# Reading an Antibody Interface on a Methylesterase

Our target was a protein-glutamate methylesterase from Salinisphaera, or possibly one domain of it. The site lay mainly across the helices, strands and loops of its C-terminal portion, with a contribution from the N-terminus.

Here is the target sequence: MSESGYAALAIGGSAGSLEVLCGILEGLVSPTRLAVVVCLHTASREIGELCTVLSRHSALPVIEAQESAAVAPNQVHVAGGGYHLLVERAATFALCAGPRIQYARPSIDVLFESMADTYRRRLAGMLLSGANGDGAAGLRAIHRLGGLTIVQSPETASAPEMPQAALKLFAPDRQNTPDQLIDAVRGISRLAR

And here is the starting binder, an antibody Fv: VH: QVQLQQSGPRLVRPSQTLSLTCAISGDSISNTPVTWSWIRQSPSRGLEWLGRTEYDGEPYNKYAVSVESRITVNPDTSRNQFTLQLNSVTPEDTALYYCARPLGPGGSNNALAYWGQGTLVTVSS VL: QSALTQPASVSGSPGQSITISCTGTSSEVENLDSVHWYQQHPDKAPKVLLYEDSKRPSGVSSRFSGSKSGNTASLTISGLQAEDQADYHCQSINVFGGLVFGGGTKLTVL

Structure prediction before any mutation:
Amino acid sequence: MSESGYAALAIGGSAGSLEVLCGILEGLVSPTRLAVVVCLHTASREIGELCTVLSRHSALPVIEAQESAAVAPNQVHVAGGGYHLLVERAATFALCAGPRIQYARPSIDVLFESMADTYRRRLAGMLLSGANGDGAAGLRAIHRLGGLTIVQSPETASAPEMPQAALKLFAPDRQNTPDQLIDAVRGISRLAR
Amino acid sequence: QVQLQQSGPRLVRPSQTLSLTCAISGDSISNTPVTWSWIRQSPSRGLEWLGRTEYDGEPYNKYAVSVESRITVNPDTSRNQFTLQLNSVTPEDTALYYCARPLGPGGSNNALAYWGQGTLVTVSS
Amino acid sequence: QSALTQPASVSGSPGQSITISCTGTSSEVENLDSVHWYQQHPDKAPKVLLYEDSKRPSGVSSRFSGSKSGNTASLTISGLQAEDQADYHCQSINVFGGLVFGGGTKLTVL
Repeated sequence: MSESGYAALAIGGSAGSLEVLCGILEGLVSPTRLAVVVCLHTASREIGELCTVLSRHSALPVIEAQESAAVAPNQVHVAGGGYHLLVERAATFALCAGPRIQYARPSIDVLFESMADTYRRRLAGMLLSGANGDGAAGLRAIHRLGGLTIVQSPETASAPEMPQAALKLFAPDRQNTPDQLIDAVRGISRLAR
Repeated sequence: QVQLQQSGPRLVRPSQTLSLTCAISGDSISNTPVTWSWIRQSPSRGLEWLGRTEYDGEPYNKYAVSVESRITVNPDTSRNQFTLQLNSVTPEDTALYYCARPLGPGGSNNALAYWGQGTLVTVSS
Repeated sequence: QSALTQPASVSGSPGQSITISCTGTSSEVENLDSVHWYQQHPDKAPKVLLYEDSKRPSGVSSRFSGSKSGNTASLTISGLQAEDQADYHCQSINVFGGLVFGGGTKLTVL
């Protein structure tokens, strides 16, 4: 049944999101059929350090997403700096050197919109703390194409602008505290198909 | 201020389509990011959420898994209302049907603050 | 079968405090999301009593309070009054984004 489980989880965030993201990754079950793709607004030259930090908190391998590589289940893929990360319809990664979106490259919107087209209702999207509105339109695209949409509760975000931007555009399915995000990821990864 | 007024037939024969209407006053069906839901209540199942619609120029719907193959919820912006259609009904669809709207952007979009008056629908021949 | 478990009934005397529990018992509601509570008198639509675990809408008495720990939420009614006799429902959201209700609790005031 197409609605019985998720194939992918997309997570976006910026300022104040790292600690929350680490907690979310602790919530993943292993093994899982879920593919996880993460886009944080970070300095482009520090992606290896970011993957190292995230790996300490994840039961799943955490690697930088590579151009033309498959979006693999049972893995966390992290968008590198300097290019937009997209997922093509064959569930493979692509990189794009387009202009910055709301001062960001990689843009959360670009990743989320491409994943929404590929996975549709088998996609869950999660938007965390961040200082601008990048990701809000992308999360709405996930919603419009039948995916599950979750925002971090703005009152728990050190930079609430990002989840607030989503809440102004549409009604995400869930508005969760960090502890509830951990629980949601556990459920999503357990029910993944 | 927000009021939800239900209408529709109270008796439906098995295998037919149950159709109900919820008219909105004091608010607009196009009030995004607000959602508009149908719920039913029966002695055997208690309160059961059936589905919702959200309209931002096009409808975006989500339905309960238990009824998703038989249900349609449609906004009608010209009449400021939304409808429930439940196909292929059986006596087990006999219930008190409600429409509802959440608290909204100052509260929760999942806590249902405004309810219609309820329509008892009986499914029998 | 309800994804949220409530006791079928509870009772108390005027002036007492009572607590109604709501526990997530299916894989779809493991470790509850935010919980909302409704009071329903006979022949009336449900009325939101608490939302997001413990927040009260305008007009709801401070005698009603809520808490949540892990997969169990609680509604506490202090200073029980005869008019508190009603059905009480908890509600949350499942992992598919659908709303789910508990089976309801009938409160009797003796």

Every structure and outcome I'll describe was predicted by a model, and none was tested at the bench. Binder residues carry the label VH or VL, while unlabelled residues belong to the target. Numbering runs sequentially along each chain.

## Round 1: VL I93D

We began in CDR-L3, where VL I93 only grazed D173 and R174. The predicted verdict on VL I93D was that it was probably a neutral change.

The aspartate made the same glancing contacts, perhaps too marginal for its charge to matter. The starting design remained the incumbent, our best so far.

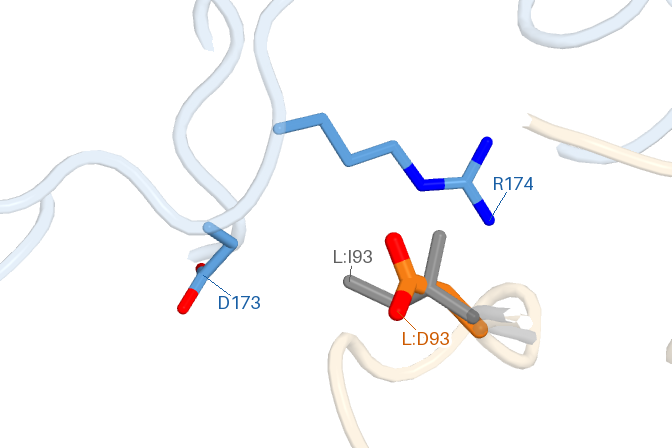
VL I93D beside D173 and R174, with the old side chain gray, the new one orange and target residues blue. Dashes in these pictures mark polar contacts in a single prediction; the text counts only contacts that most of the models share.

## Round 2: VH P33Y

In CDR-H1, VH P33 rested against the loop residues F170 and A171. With VH P33Y, the binder was expected to bind less tightly.

The tyrosine merely brushed K168 and A171, and VH E54 lost its hydrogen bond to the A171 backbone. The large ring may have been unable to settle against this loop. Proline stayed.

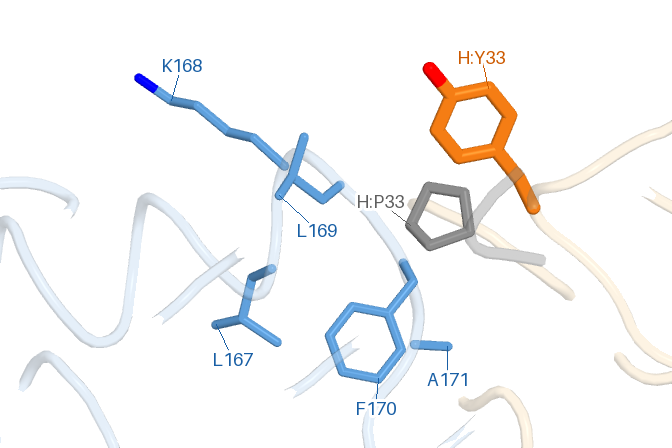
VH P33Y with target residues L167 through A171.

## Round 3: VH Y60K

In CDR-H2, VH Y60 lay against R144 and hydrogen-bonded to it. Per the model, VH Y60K probably impaired recognition of the target severely.

The model could not place this variant reliably, so I have no new contacts to describe. A positive lysine near the positive R144 was a plausible culprit. The incumbent stood.

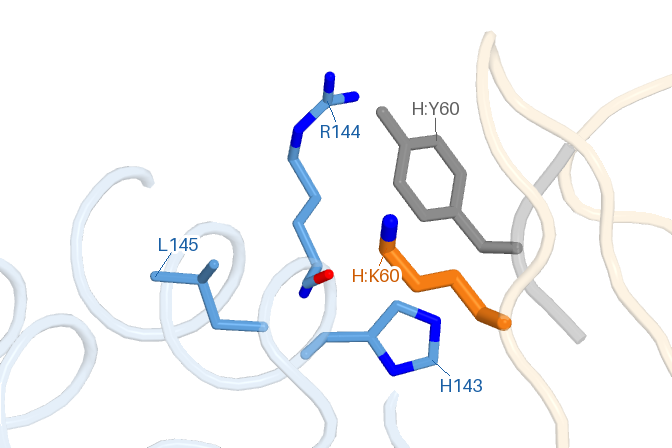
VH Y60K with H143, R144 and L145.

## Round 4: VH Y60S

The same tyrosine, with its hold on R144, next became serine. All told, the VH Y60S variant was predicted to bind the target more strongly.

Serine hydrogen-bonded to the H143 backbone. VH R52 also gained a hydrogen bond to H143, and VH E58 settled against R144 in a salt bridge, although VL F96 lost contact with S4. The small, neutral side chain may have made room for its neighbors to engage. This became the incumbent.

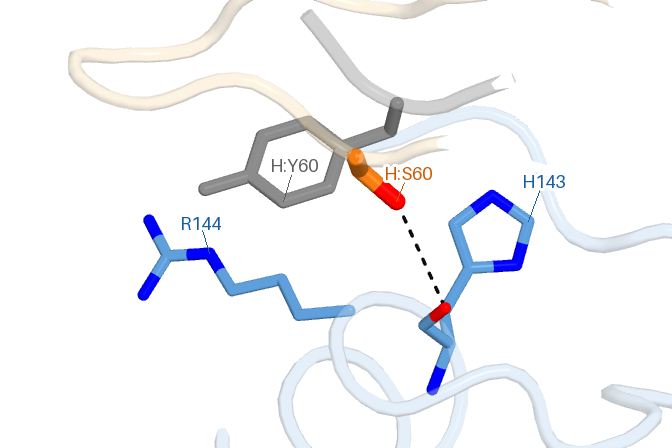
VH Y60S beside H143 and R144.

## Round 5: VH R52L

VH R52, also in CDR-H2, now had that bond to H143 and a salt bridge with D173. The computed assessment of VH R52L was that it probably made a worse binder.

Leucine found no lasting partner. The VH G106 backbone gained a hydrogen bond to Q175, while VL N31 lost one to D183. A hydrocarbon presumably could not replace arginine's polar interactions, and arginine was retained.

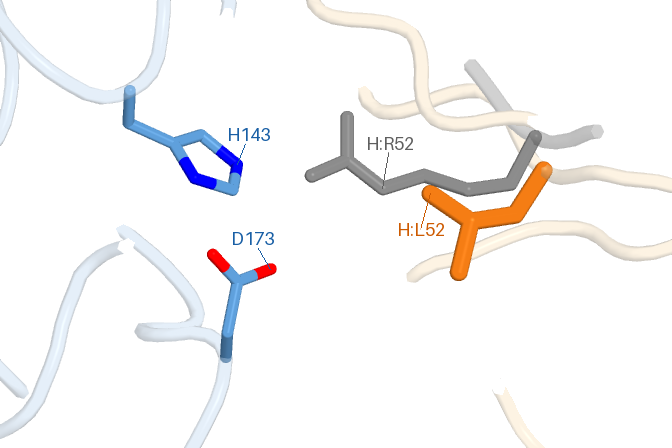
VH R52L with H143 and D173.

## Round 6: VH P33V + VH N110S

Here two substitutions came together. VH P33 sat against F170 and A171, and VH N110, in CDR-H3, hydrogen-bonded to the D173 backbone. With VH P33V + VH N110S, tighter binding was expected.

Valine nestled against K168 and F170, while serine made no persistent contact. New hydrogen bonds joined VH T32 to the L169 backbone and the VH D56 backbone to R144. Against that, VH E54 lost its bond to A171, and VL E52 came near the similarly charged E155. Compact valine may have suited the loop, but I can't credit either substitution alone. Both entered the incumbent.

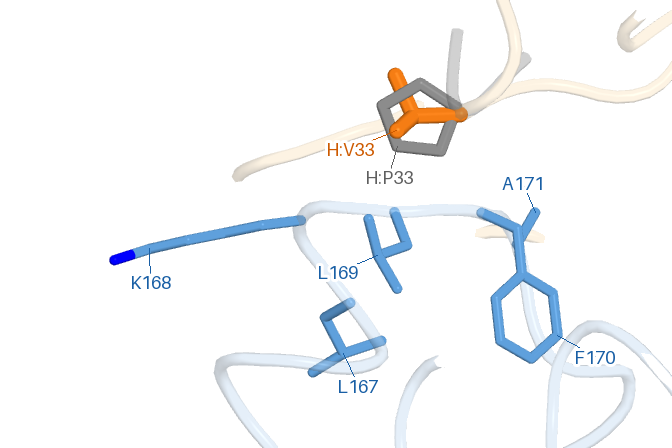
VH P33V with the stretch from L167 to A171.

## Round 7: VL E28D

VL E28, in CDR-L1, had no stable contact with the target at this stage. According to the model, VL E28D probably left recognition intact.

Aspartate likewise found no partner, which may explain the indifference. Elsewhere, VH E68 gained a hydrogen bond to S2 and VH S60 lost its bond to H143. The incumbent was unchanged.

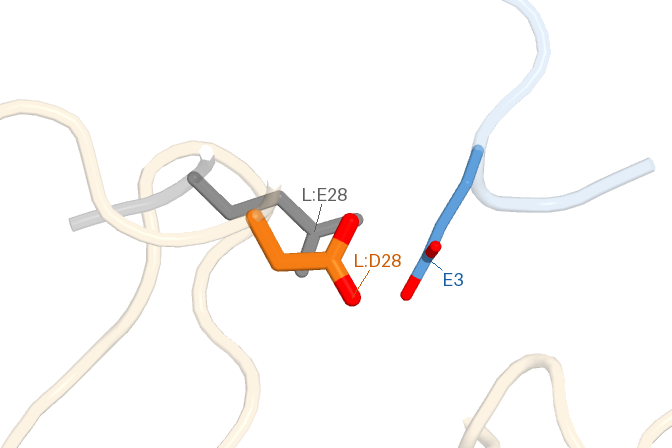
VL E28D with target residue E3.

## Round 8: VH V33M

Back in CDR-H1, VH V33, lying against K168 and F170, became methionine. Overall, the VH V33M variant was predicted to bind far more weakly.

Methionine touched the same residues, and VL E52 actually left its like-charge encounter with E155, so the contacts did not explain the drop. One possibility is that a long, flexible side chain was costly to accommodate. Valine stayed.

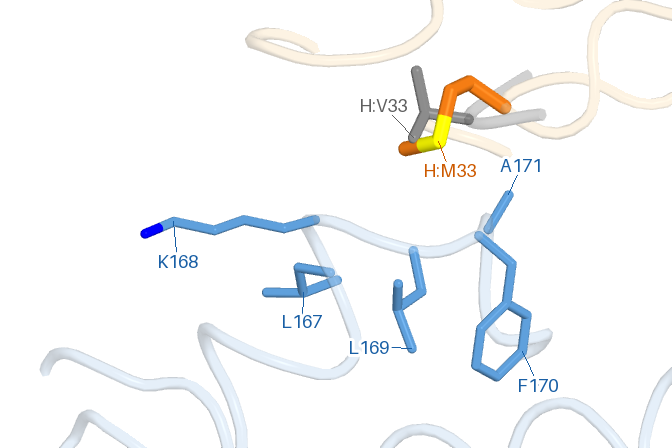
VH V33M alongside L167 through A171.

## Round 9: VH T35I + VL G97A

VH T35, in CDR-H1, skimmed A171, while VL G97, in CDR-L3, lightly touched L148 and D173. The model's verdict on VH T35I + VL G97A was probably a much worse binder.

Isoleucine now pressed against A171 and alanine against D173, and VH E68 lost a salt bridge with R121. Added bulk may have crowded the interface, though the blame could not be assigned to either position. Neither substitution was kept.

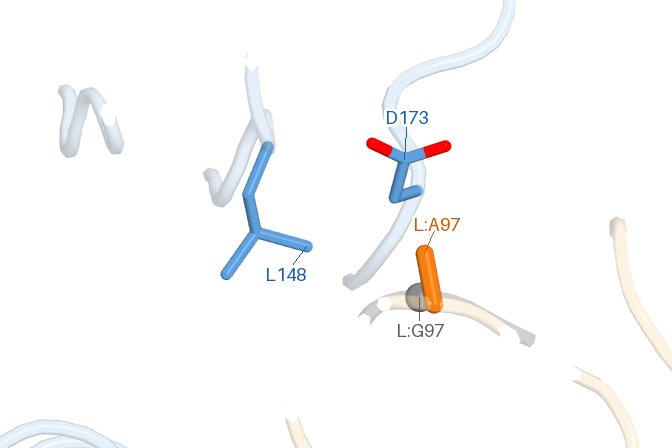
VL G97A beside L148 and D173.

## Round 10: VH N109M + VL F96N

VH N109, in CDR-H3, leaned on A171, and VL F96, in CDR-L3, on S4, Y6 and L191. With VH N109M + VL F96N, the binder was expected to hold on about as tightly.

Methionine kept the A171 contact, and the new asparagine hydrogen-bonded to Y6. VL I93 lost its packing with R174, while VL E52 no longer sat close to E155. Gains and losses may have cancelled, and the incumbent remained.

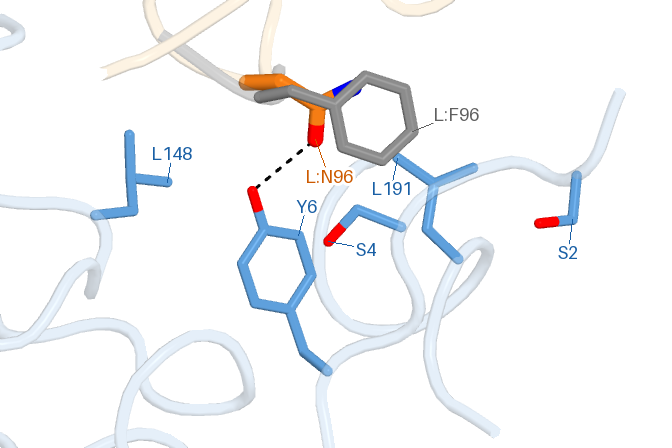
VL F96N among S2, S4, Y6, L148 and L191.

## Round 11: VH T32V + VH V33M

VH T32 hydrogen-bonded to the L169 backbone, and VH V33 contacted K168 and F170. Per the model, VH T32V + VH V33M probably impaired recognition.

Lacking a hydroxyl, the new valine only brushed L169, F170 and A171, and methionine rested on F170 alone. The salt bridge from VH E68 to R121 disappeared, as did the approach of VL E52 to E155. Methionine had already fared badly by itself, so the lost hydrogen bond need not have been the cause. The pair was dropped.

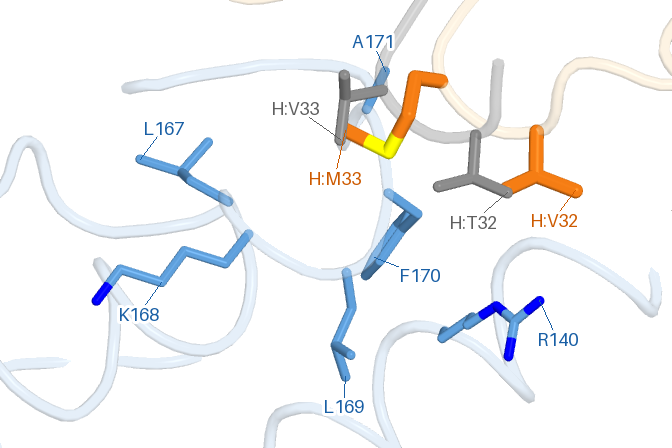
VH T32V + VH V33M with R140 and L167 through A171.

## Round 12: VL V95L

In CDR-L3, VL V95 touched L191 and hydrogen-bonded through its backbone to Y6. On balance, the VL V95L variant was computed to bind more strongly.

Leucine preserved both interactions and also reached A184 and G187. Its extra carbon probably filled out the nonpolar face of that helix, outweighing the loss of hydrogen bonds from VH D56 to R144 and VH S60 to H143. It joined the incumbent.

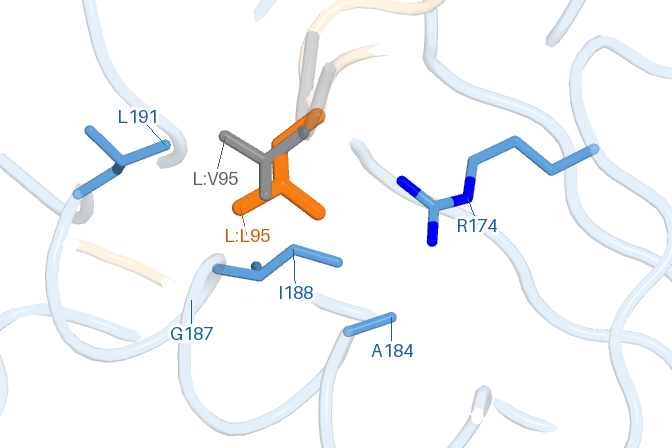
VL V95L with R174, A184, G187, I188 and L191.

## Round 13: VH S60Y

By now VH S60 only grazed H143 and R144, and this substitution restored tyrosine. The prediction for VH S60Y was probably a neutral change.

Tyrosine again lay against R144 and hydrogen-bonded to it, while VL E30 met G187 and VL K55 formed a salt bridge with E155. Serine's earlier advantage apparently depended on its surroundings. The incumbent kept serine.

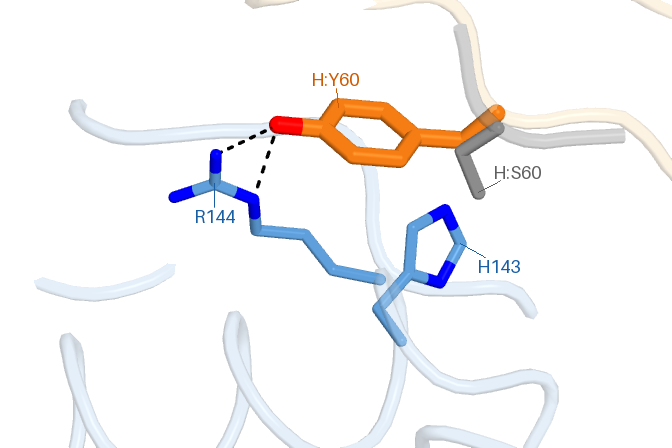
VH S60Y beside H143 and R144.

## Round 14: VL K55Y

In the incumbent's CDR-L2, VL K55 scarcely reached E155. With VL K55Y, binding was expected to be about as tight.

Tyrosine made no sustained contact, and VH E58 lost its salt bridge with R144. The substituted position was probably too peripheral to matter much, and lysine stayed.

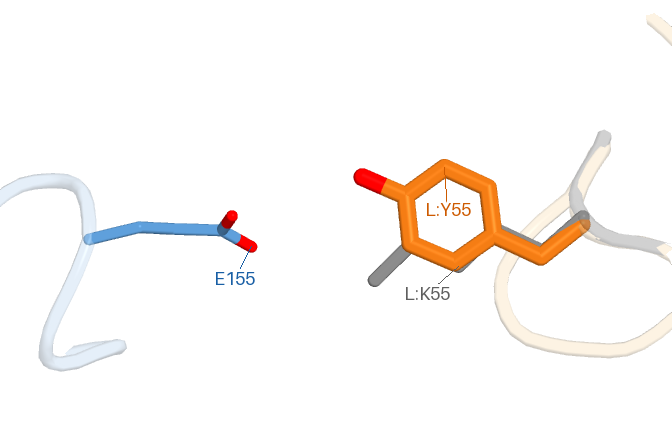
VL K55Y with E155.

## What the predictions favored

The best design carried VH P33V + VH Y60S + VH N110S + VL V95L. It was predicted to be a far better binder than the start, with a confidently modelled interface.

Here is its sequence: VH: QVQLQQSGPRLVRPSQTLSLTCAISGDSISNTVVTWSWIRQSPSRGLEWLGRTEYDGEPSNKYAVSVESRITVNPDTSRNQFTLQLNSVTPEDTALYYCARPLGPGGSNSALAYWGQGTLVTVSS VL: QSALTQPASVSGSPGQSITISCTGTSSEVENLDSVHWYQQHPDKAPKVLLYEDSKRPSGVSSRFSGSKSGNTASLTISGLQAEDQADYHCQSINLFGGLVFGGGTKLTVL

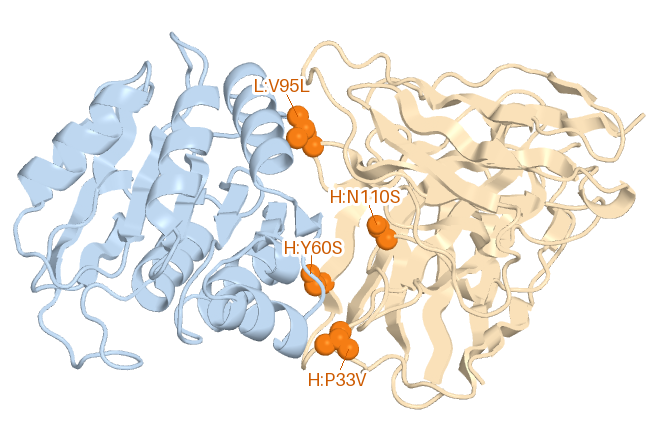
The final complex, with the target pale blue, the binder pale orange and side chains that differ from the start as orange spheres.

So what did this target want? The predictions favored complementary charges: VH R52 and VH K62 facing D173, with VH D56, VH E58, VH E68 and VL D33 facing R140, R144, R121 and R174, respectively. Of these, only VH R52 was tested by substitution.

They also favored well-sized nonpolar side chains: leucine at VL 95 against the helix bearing A184 and L191, and a compact residue at VH 33 against F170. VH 60 accepted serine or, depending on context, tyrosine.

They argued against lysine at VH 60, leucine at VH 52, tyrosine or methionine at VH 33, and enlarging VH 35 and VL 97 together.